How does a binder grip a largely helical surface where acidic and basic side chains lie side by side, next to a patch of hydrophobic ones? A charge that suits one neighbour may repel the next. That is the problem posed by this site on a STAS domain-containing protein from Geodermatophilus, and our binder is a nanobody.

The target, possibly one domain of the full protein: MLHTHDRALVATLDRSAGTIRVSGHLTSLGADLVRGTADQLRSDGHLRVTLDVRGVRAADDEGWAVLRELHRDFRRDGGELLIRG

The starting nanobody: QVQLVESGGGLAKPGGSLRLSCVATGTNFRIAILGWYRQAPGKDRELVAEIRASGRTNYADSVKGRFTISRDDAKNAVYLQMSDLKSEDTAVYYCNIDGIGRRGGRVYFYDYWGQGTRVTVSS

Structure prediction before any mutation:
Amino acid sequence: MLHTHDRALVATLDRSAGTIRVSGHLTSLGADLVRGTADQLRSDGHLRVTLDVRGVRAADDEGWAVLRELHRDFRRDGGELLIRG
Amino acid sequence: QVQLVESGGGLAKPGGSLRLSCVATGTNFRIAILGWYRQAPGKDRELVAEIRASGRTNYADSVKGRFTISRDDAKNAVYLQMSDLKSEDTAVYYCNIDGIGRRGGRVYFYDYWGQGTRVTVSS
Repeated sequence: MLHTHDRALVATLDRSAGTIRVSGHLTSLGADLVRGTADQLRSDGHLRVTLDVRGVRAADDEGWAVLRELHRDFRRDGGELLIRG
Repeated sequence: QVQLVESGGGLAKPGGSLRLSCVATGTNFRIAILGWYRQAPGKDRELVAEIRASGRTNYADSVKGRFTISRDDAKNAVYLQMSDLKSEDTAVYYCNIDGIGRRGGRVYFYDYWGQGTRVTVSS
């Protein structure tokens, strides 16, 4: 039996600072949560968003790919996603 | 170390077709955004096409409907099928890999380029 909670990504949003802090397992589902949160911050006027991944215990290829793509999307739109890691 | 080898360039007539290939070693191709860029004499390098790990693509307006990017992660290869070639497609075409990784507790972005393959479209 898989323990799906051990694979979860937990995200904490500091809206005033534009910072997303994450811990746990960065999978495609977790990365989709991060993308949605970062997009919301951008729509709220945050051109620069910090994504702190120091608490990520494990990531799969899909999780890493989504982060790369999100970083590209921010730069393309004239902003920046700073990945602190 | 990362190496990118482009091939498939050459001379074509207007309306013709070429297929560019780029094969990579020394990197995790599966997580990268793969792209083809081009630079004509006297102009800045411009994006032609890119393809994400998901398979989602993005094309320059000038090549939409005529060019198709594809990837084969098992072969570490990215391709550009060029059809209905025009003289304005004349340029050096560069393969690009935009990757991400983690080393020493820090996230790094990697940006690797091939040496280019020349495409010339003339009657």

Every structure and every effect on binding described here is computed, not measured. Residues are numbered sequentially along each chain, not by an antibody scheme. Each step makes substitutions in the best nanobody so far, called the reference.

In the binder's CDR1 loop, Ile33 rests against target Arg68, Glu69 and Arg72. Gain, loss or no change from Ile33Lys?

Result: A predicted loss. The lysine brings a positive charge near target Arg72, and the nanobody shifts, making new contacts elsewhere but losing the salt bridge from its Glu50 to that arginine. Repulsion is a likely contributor.

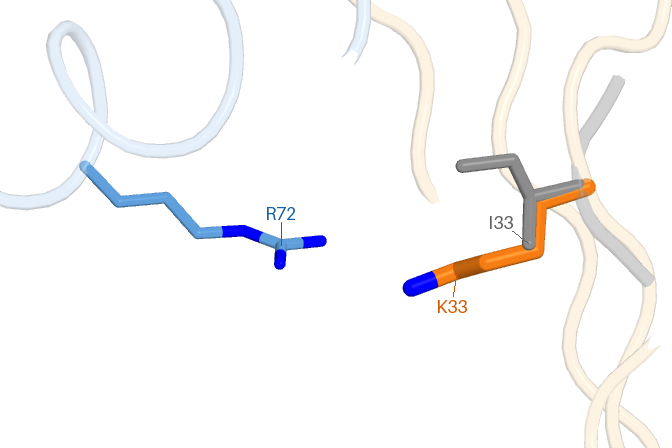
Ile33Lys beside target Arg72, with the old binder laid onto the new pose, the old side chain gray, the new one orange and the target residue blue. Each close-up shows one of several predicted models, with close polar atoms joined by dashes; the text goes by what most predictions agree on, which may be fewer bonds.

Binder Glu50 in CDR2 pairs with target Arg72. In CDR3, Gly105 grazes target Gly85, and Phe109 lies against target Arg68, His71 and Ile83. How is binding affected by Glu50Arg, Gly105Asp and Phe109Tyr together?

Result: Very negatively, in the prediction, and no reliable pose emerges. Reversing the charge that faces target Arg72 is a natural suspect, but the three effects cannot be separated.

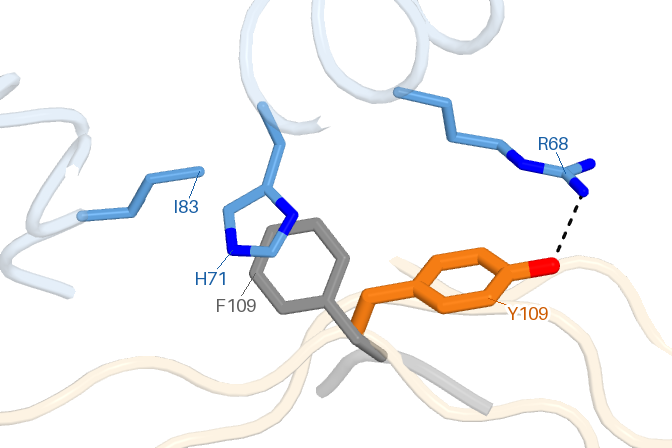
Phe109Tyr with target Arg68, His71 and Ile83.

Return to binder Ile33, seated on target Arg68, Glu69 and Arg72. Do you think Ile33Leu leaves the target bound more firmly than the reference does?

Result: No, it is predicted to be bound far less firmly. The nanobody cannot be placed with confidence. Leucine matches isoleucine in size and differs in branching, so shape seems to matter here.

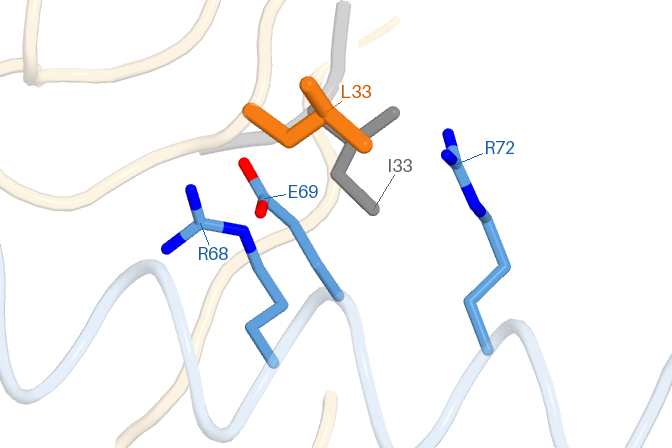
Ile33Leu with target Arg68, Glu69 and Arg72.

Ile100 in CDR3 nestles against target Trp64, Leu67 and Arg68. Gain, loss or no change from Ile100Ala?

Result: A computed loss, with the pose left uncertain. Alanine is probably too short to cover this hydrophobic patch.

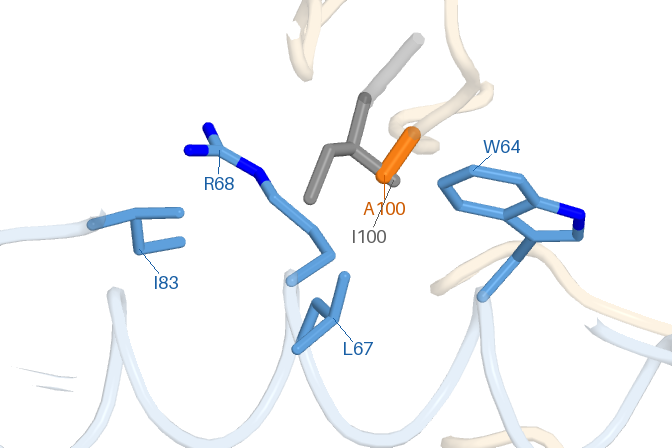
Ile100Ala with target Trp64, Leu67, Arg68 and Ile83.

In CDR1, Phe29 has no lasting contact with the target, while Ile31 touches target Asp61, Trp64 and Ala65. Arg52 in CDR2 lies on target Glu69 and pairs with Asp73, but is close to the target's Arg76. What do Phe29Leu, Ile31Ser and Arg52Tyr do to binding?

Result: They improve predicted binding, and all three enter the reference. Leu29 still makes no lasting contact, Ser31 keeps target Asp61 and Ala65, and Tyr52 keeps target Glu69 while hydrogen bonding to Arg76. Binder Arg56 takes over the salt bridge to target Asp73. Trading repulsion for a hydrogen bond plausibly helps, though no single substitution can claim the gain.

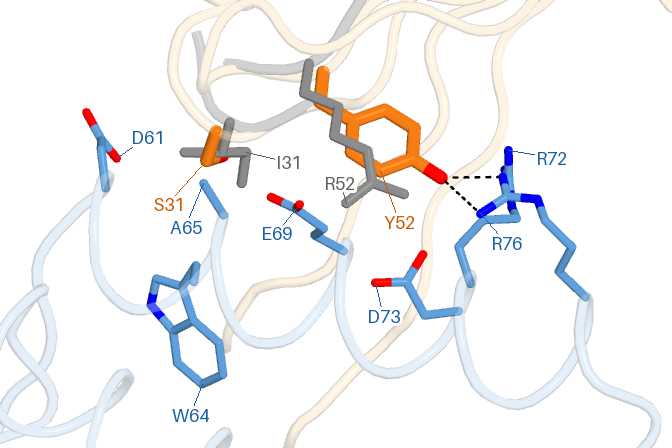
Arg52Tyr and Ile31Ser with target residues including Asp61, Ala65, Glu69, Asp73 and Arg76.

Arg56 in CDR2 now pairs with target Asp73 and sits near target Arg76. Would you expect Arg56Ser to hold the target more firmly than the reference does?

Result: Yes, more firmly by prediction, and Ser56 is carried forward. The serine has no stable contact, but binder Ile33, Tyr52 and Ile100 gain packing against target Glu69, Asp73 and Leu67, respectively. Relief from a like charge, along with that closer fit, may outweigh the lost salt bridge.

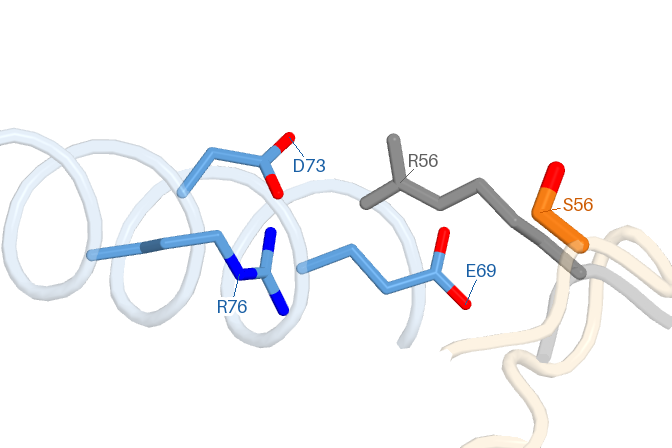
Arg56Ser with target Glu69, Asp73 and Arg76.

Binder Glu50 now bridges target Arg72 and Arg76, Asn58 in CDR2 just brushes target Arg76, and Phe109 lies on target Arg68 and His71. Gain, loss or no change from Glu50Ser, Asn58Asp and Phe109Tyr?

Result: A large predicted loss. Ser50 offers a hydrogen bond to target Arg72 in place of the salt bridges, while Asp58 and Tyr109 keep their predecessors' contacts. Losing the glutamate is a plausible cause, but both steps that remove it also carry Phe109Tyr, so the blame stays open.

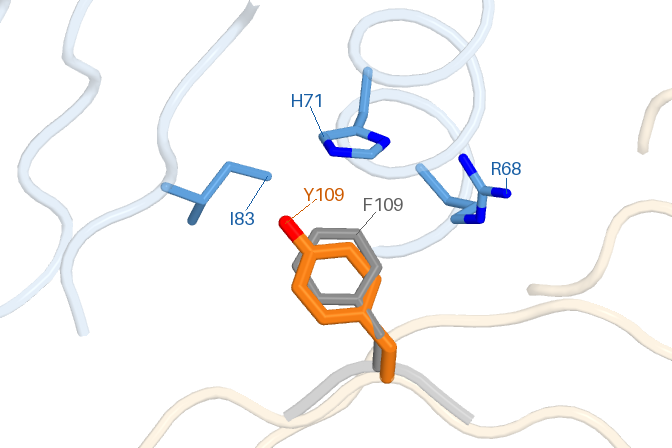
Phe109Tyr beside target Arg68, His71 and Ile83.

Ala53 in CDR2 hydrogen bonds through its backbone to target Glu69. How is binding affected by Ala53Asn?

Result: It isn't, really, as modelled, and the reference stands. Asn53 keeps the bond and reaches target Ala65, while binder Ser31 lets go of that alanine and Ile100 of target Leu67. These changes may cancel.

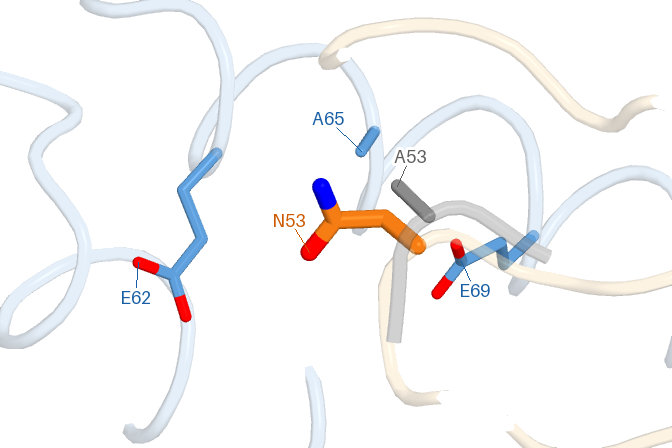
Ala53Asn with target Glu62, Ala65 and Glu69.

Asn28 in CDR1 skims target Asp61. In CDR3, Ile100 contacts target Trp64, Leu67, Arg68 and Ile83, and Gly101 only just reaches that tryptophan. Do Asn28Tyr, Ile100Val and Gly101Ala leave the target more firmly bound?

Result: No, far less firmly, says the prediction, which finds no dependable pose. Shortening residue 100 may again uncover the hydrophobic patch, but either companion substitution could also be responsible.

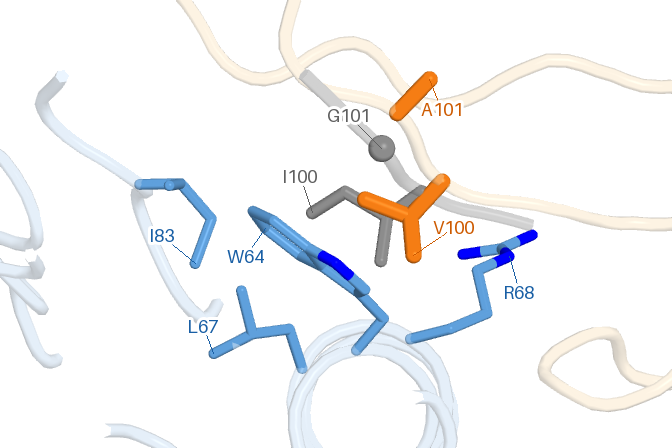
Ile100Val and Gly101Ala with target Trp64, Leu67, Arg68 and Ile83.

Consider binder Ala53 again, with its backbone bond to target Glu69. Gain, loss or no change from Ala53Leu?

Result: Essentially no predicted change, so alanine stays. Leu53 keeps the bond and touches target Glu62 and Ala65, while binder Ser31 loses the latter. A position that works through its backbone can apparently accept quite different side chains.

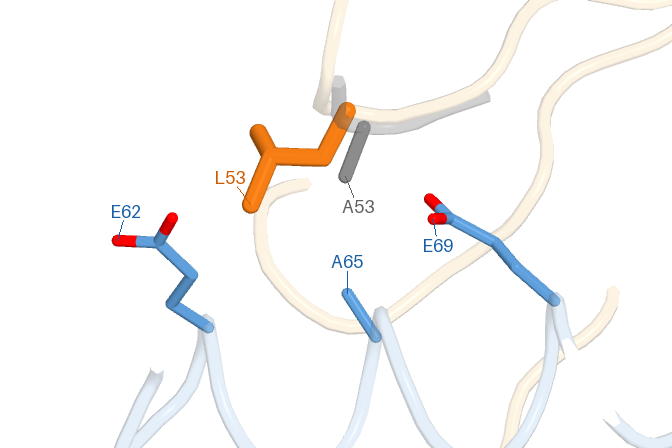
Ala53Leu with target Glu62, Ala65 and Glu69.

Binder Asn58 makes only glancing contact with target Arg76. How does binding respond to Asn58Tyr?

Result: Positively, by prediction, and Tyr58 joins the reference. It lies against target Arg76. An aromatic ring offers a broad, electron-rich face to arginine's flat, positive end, which probably explains the gain.

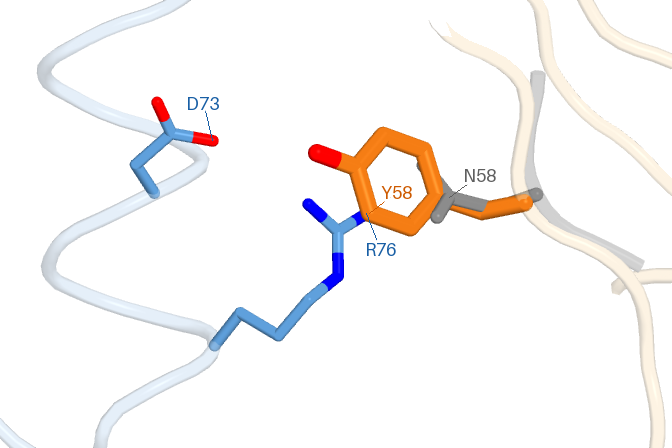
Asn58Tyr with target Asp73 and Arg76.

With binder Tyr58 resting on target Arg76, would you say Tyr58Ala holds the target more firmly than the reference does?

Result: No, the computed hold is far weaker. Ala58 has no lasting contact, and binder Tyr52 loses its packing against target Asp73, although Val107 in CDR3 gains target Trp64. This supports the idea that the ring does useful work.

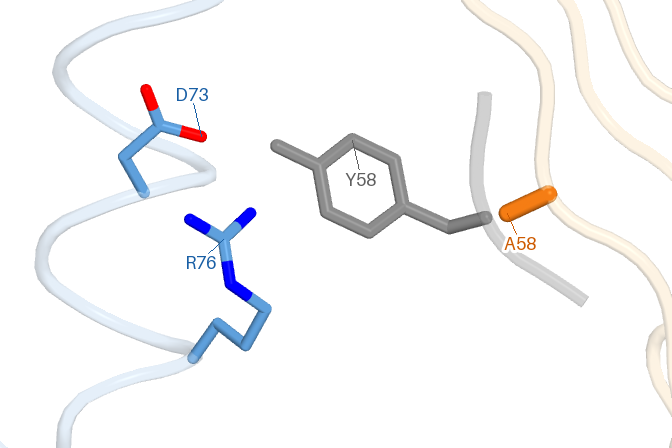
Tyr58Ala with target Asp73 and Arg76.

Asp98 in CDR3 forms salt bridges with target Arg68 and Arg72. Gain, loss or no change from Asp98Pro?

Result: A large predicted loss, with no trustworthy placement of the nanobody. Proline removes the charge and restricts the backbone, and either could do the damage.

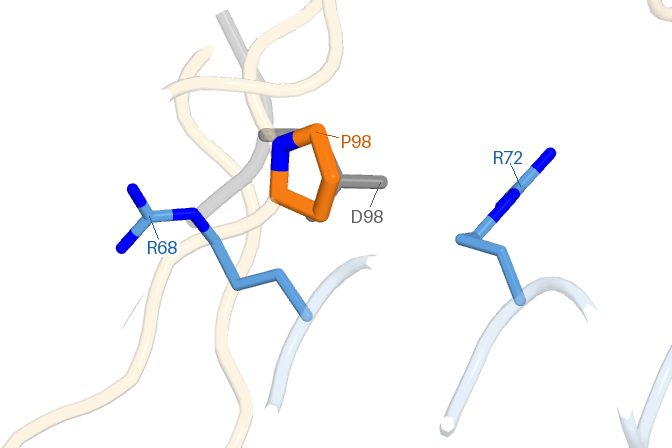
Asp98Pro with target Arg68 and Arg72.

Next along the binder, Gly99 lightly touches target Arg68. How is binding affected by Gly99Pro?

Result: Very negatively, as computed. Pro99 keeps that light touch, and binder Glu50 and Phe109 even gain packing against target Arg72 and Ile83, respectively. The contacts do not explain the loss; perhaps the loop needs glycine's flexibility.

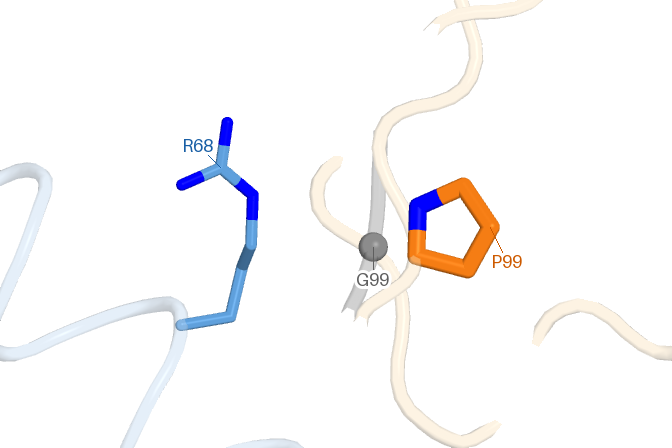
Gly99Pro with target Arg68.

Back at binder Tyr58, which lies against target Arg76, does Tyr58Lys leave the target bound more firmly?

Result: No, far less firmly in the model. Lys58 puts a positive charge beside target Arg76, and binder Tyr52 loses its contacts with target Arg72 and Asp73. Repulsion and the missing ring likely outweigh some new packing by CDR3.

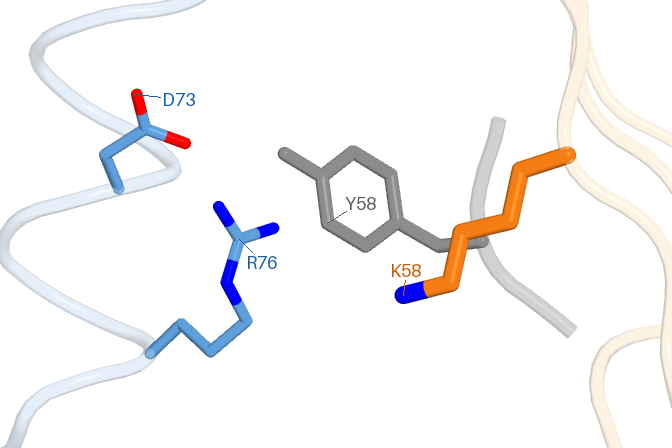
Tyr58Lys with target Asp73 and Arg76.

Binder Ser31 touches target Asp61, Tyr58 rests on target Arg76, and Arg106 in CDR3 grazes target Gly85. Gain, loss or no change from Ser31Phe, Tyr58Thr and Arg106Ser?

Result: A large computed loss. Phe31 touches target Asp61 and Glu62, Thr58 both packs against and hydrogen bonds to target Arg76, and Ser106 has no stable contact. Binder Arg30 loses packing against target Asp61, as does Ile100 against target Leu67. Losing the ring at 58 fits the earlier steps, but is not isolated here.

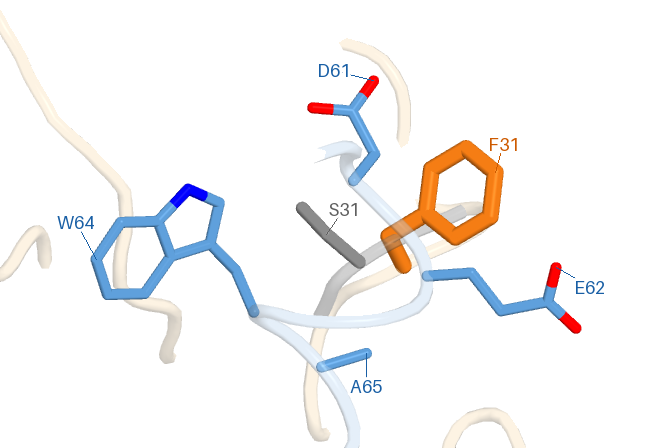
Ser31Phe with target Asp61, Glu62, Trp64 and Ala65.

In the reference, binder Ile33 sits on target Arg68, Glu69 and Arg72. What does Ile33Pro do to binding?

Result: It is predicted to weaken it greatly, and the pose becomes uncertain. Like lysine and leucine, proline probably cannot reproduce isoleucine's fit, and it may also distort the backbone.

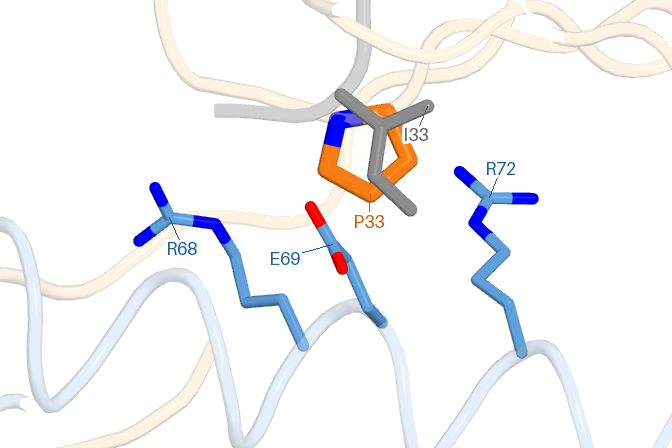
Ile33Pro with target Arg68, Glu69 and Arg72.

The best design overall carries Phe29Leu, Ile31Ser, Arg52Tyr, Arg56Ser and Asn58Tyr. It is predicted to be far better than the starting nanobody, and its interface is modelled with confidence.

Its sequence: QVQLVESGGGLAKPGGSLRLSCVATGTNLRSAILGWYRQAPGKDRELVAEIYASGSTYYADSVKGRFTISRDDAKNAVYLQMSDLKSEDTAVYYCNIDGIGRRGGRVYFYDYWGQGTRVTVSS

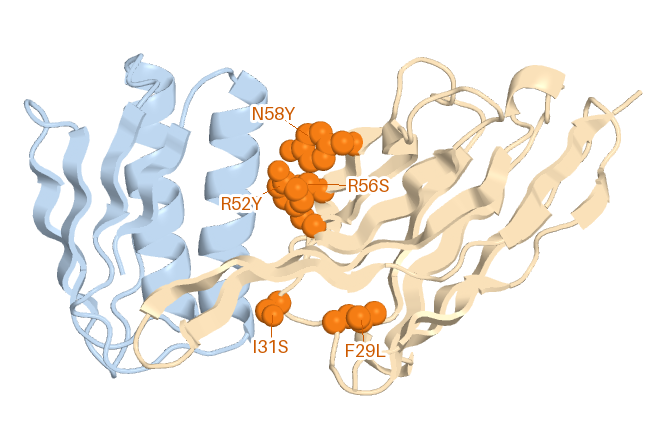
The whole final complex, with the target pale blue, the binder pale orange and the side chains that differ from the start as orange spheres.

So what does this target want from a binder? Around target Arg76, the predictions favor neutral, aromatic partners: tyrosine at binder position 58 and, less certainly, at 52, with serine preferred to arginine at 56. They favor keeping the binder's acids, Asp98 facing target Arg68 and Arg72, and Glu50 facing target Arg72 and Arg76, though no step tests either charge alone.

For packing, they favor isoleucine at binder position 33, where even leucine fares badly, and a full-sized hydrophobic side chain at 100, against target Trp64 and Leu67. Binder position 53 bonds through its backbone and gains nothing from the larger side chains tried. The things to avoid, by these predictions, are positive charges beside the target's arginines, trimmed side chains at binder positions 58 and 100, and proline at 33, 98 or 99.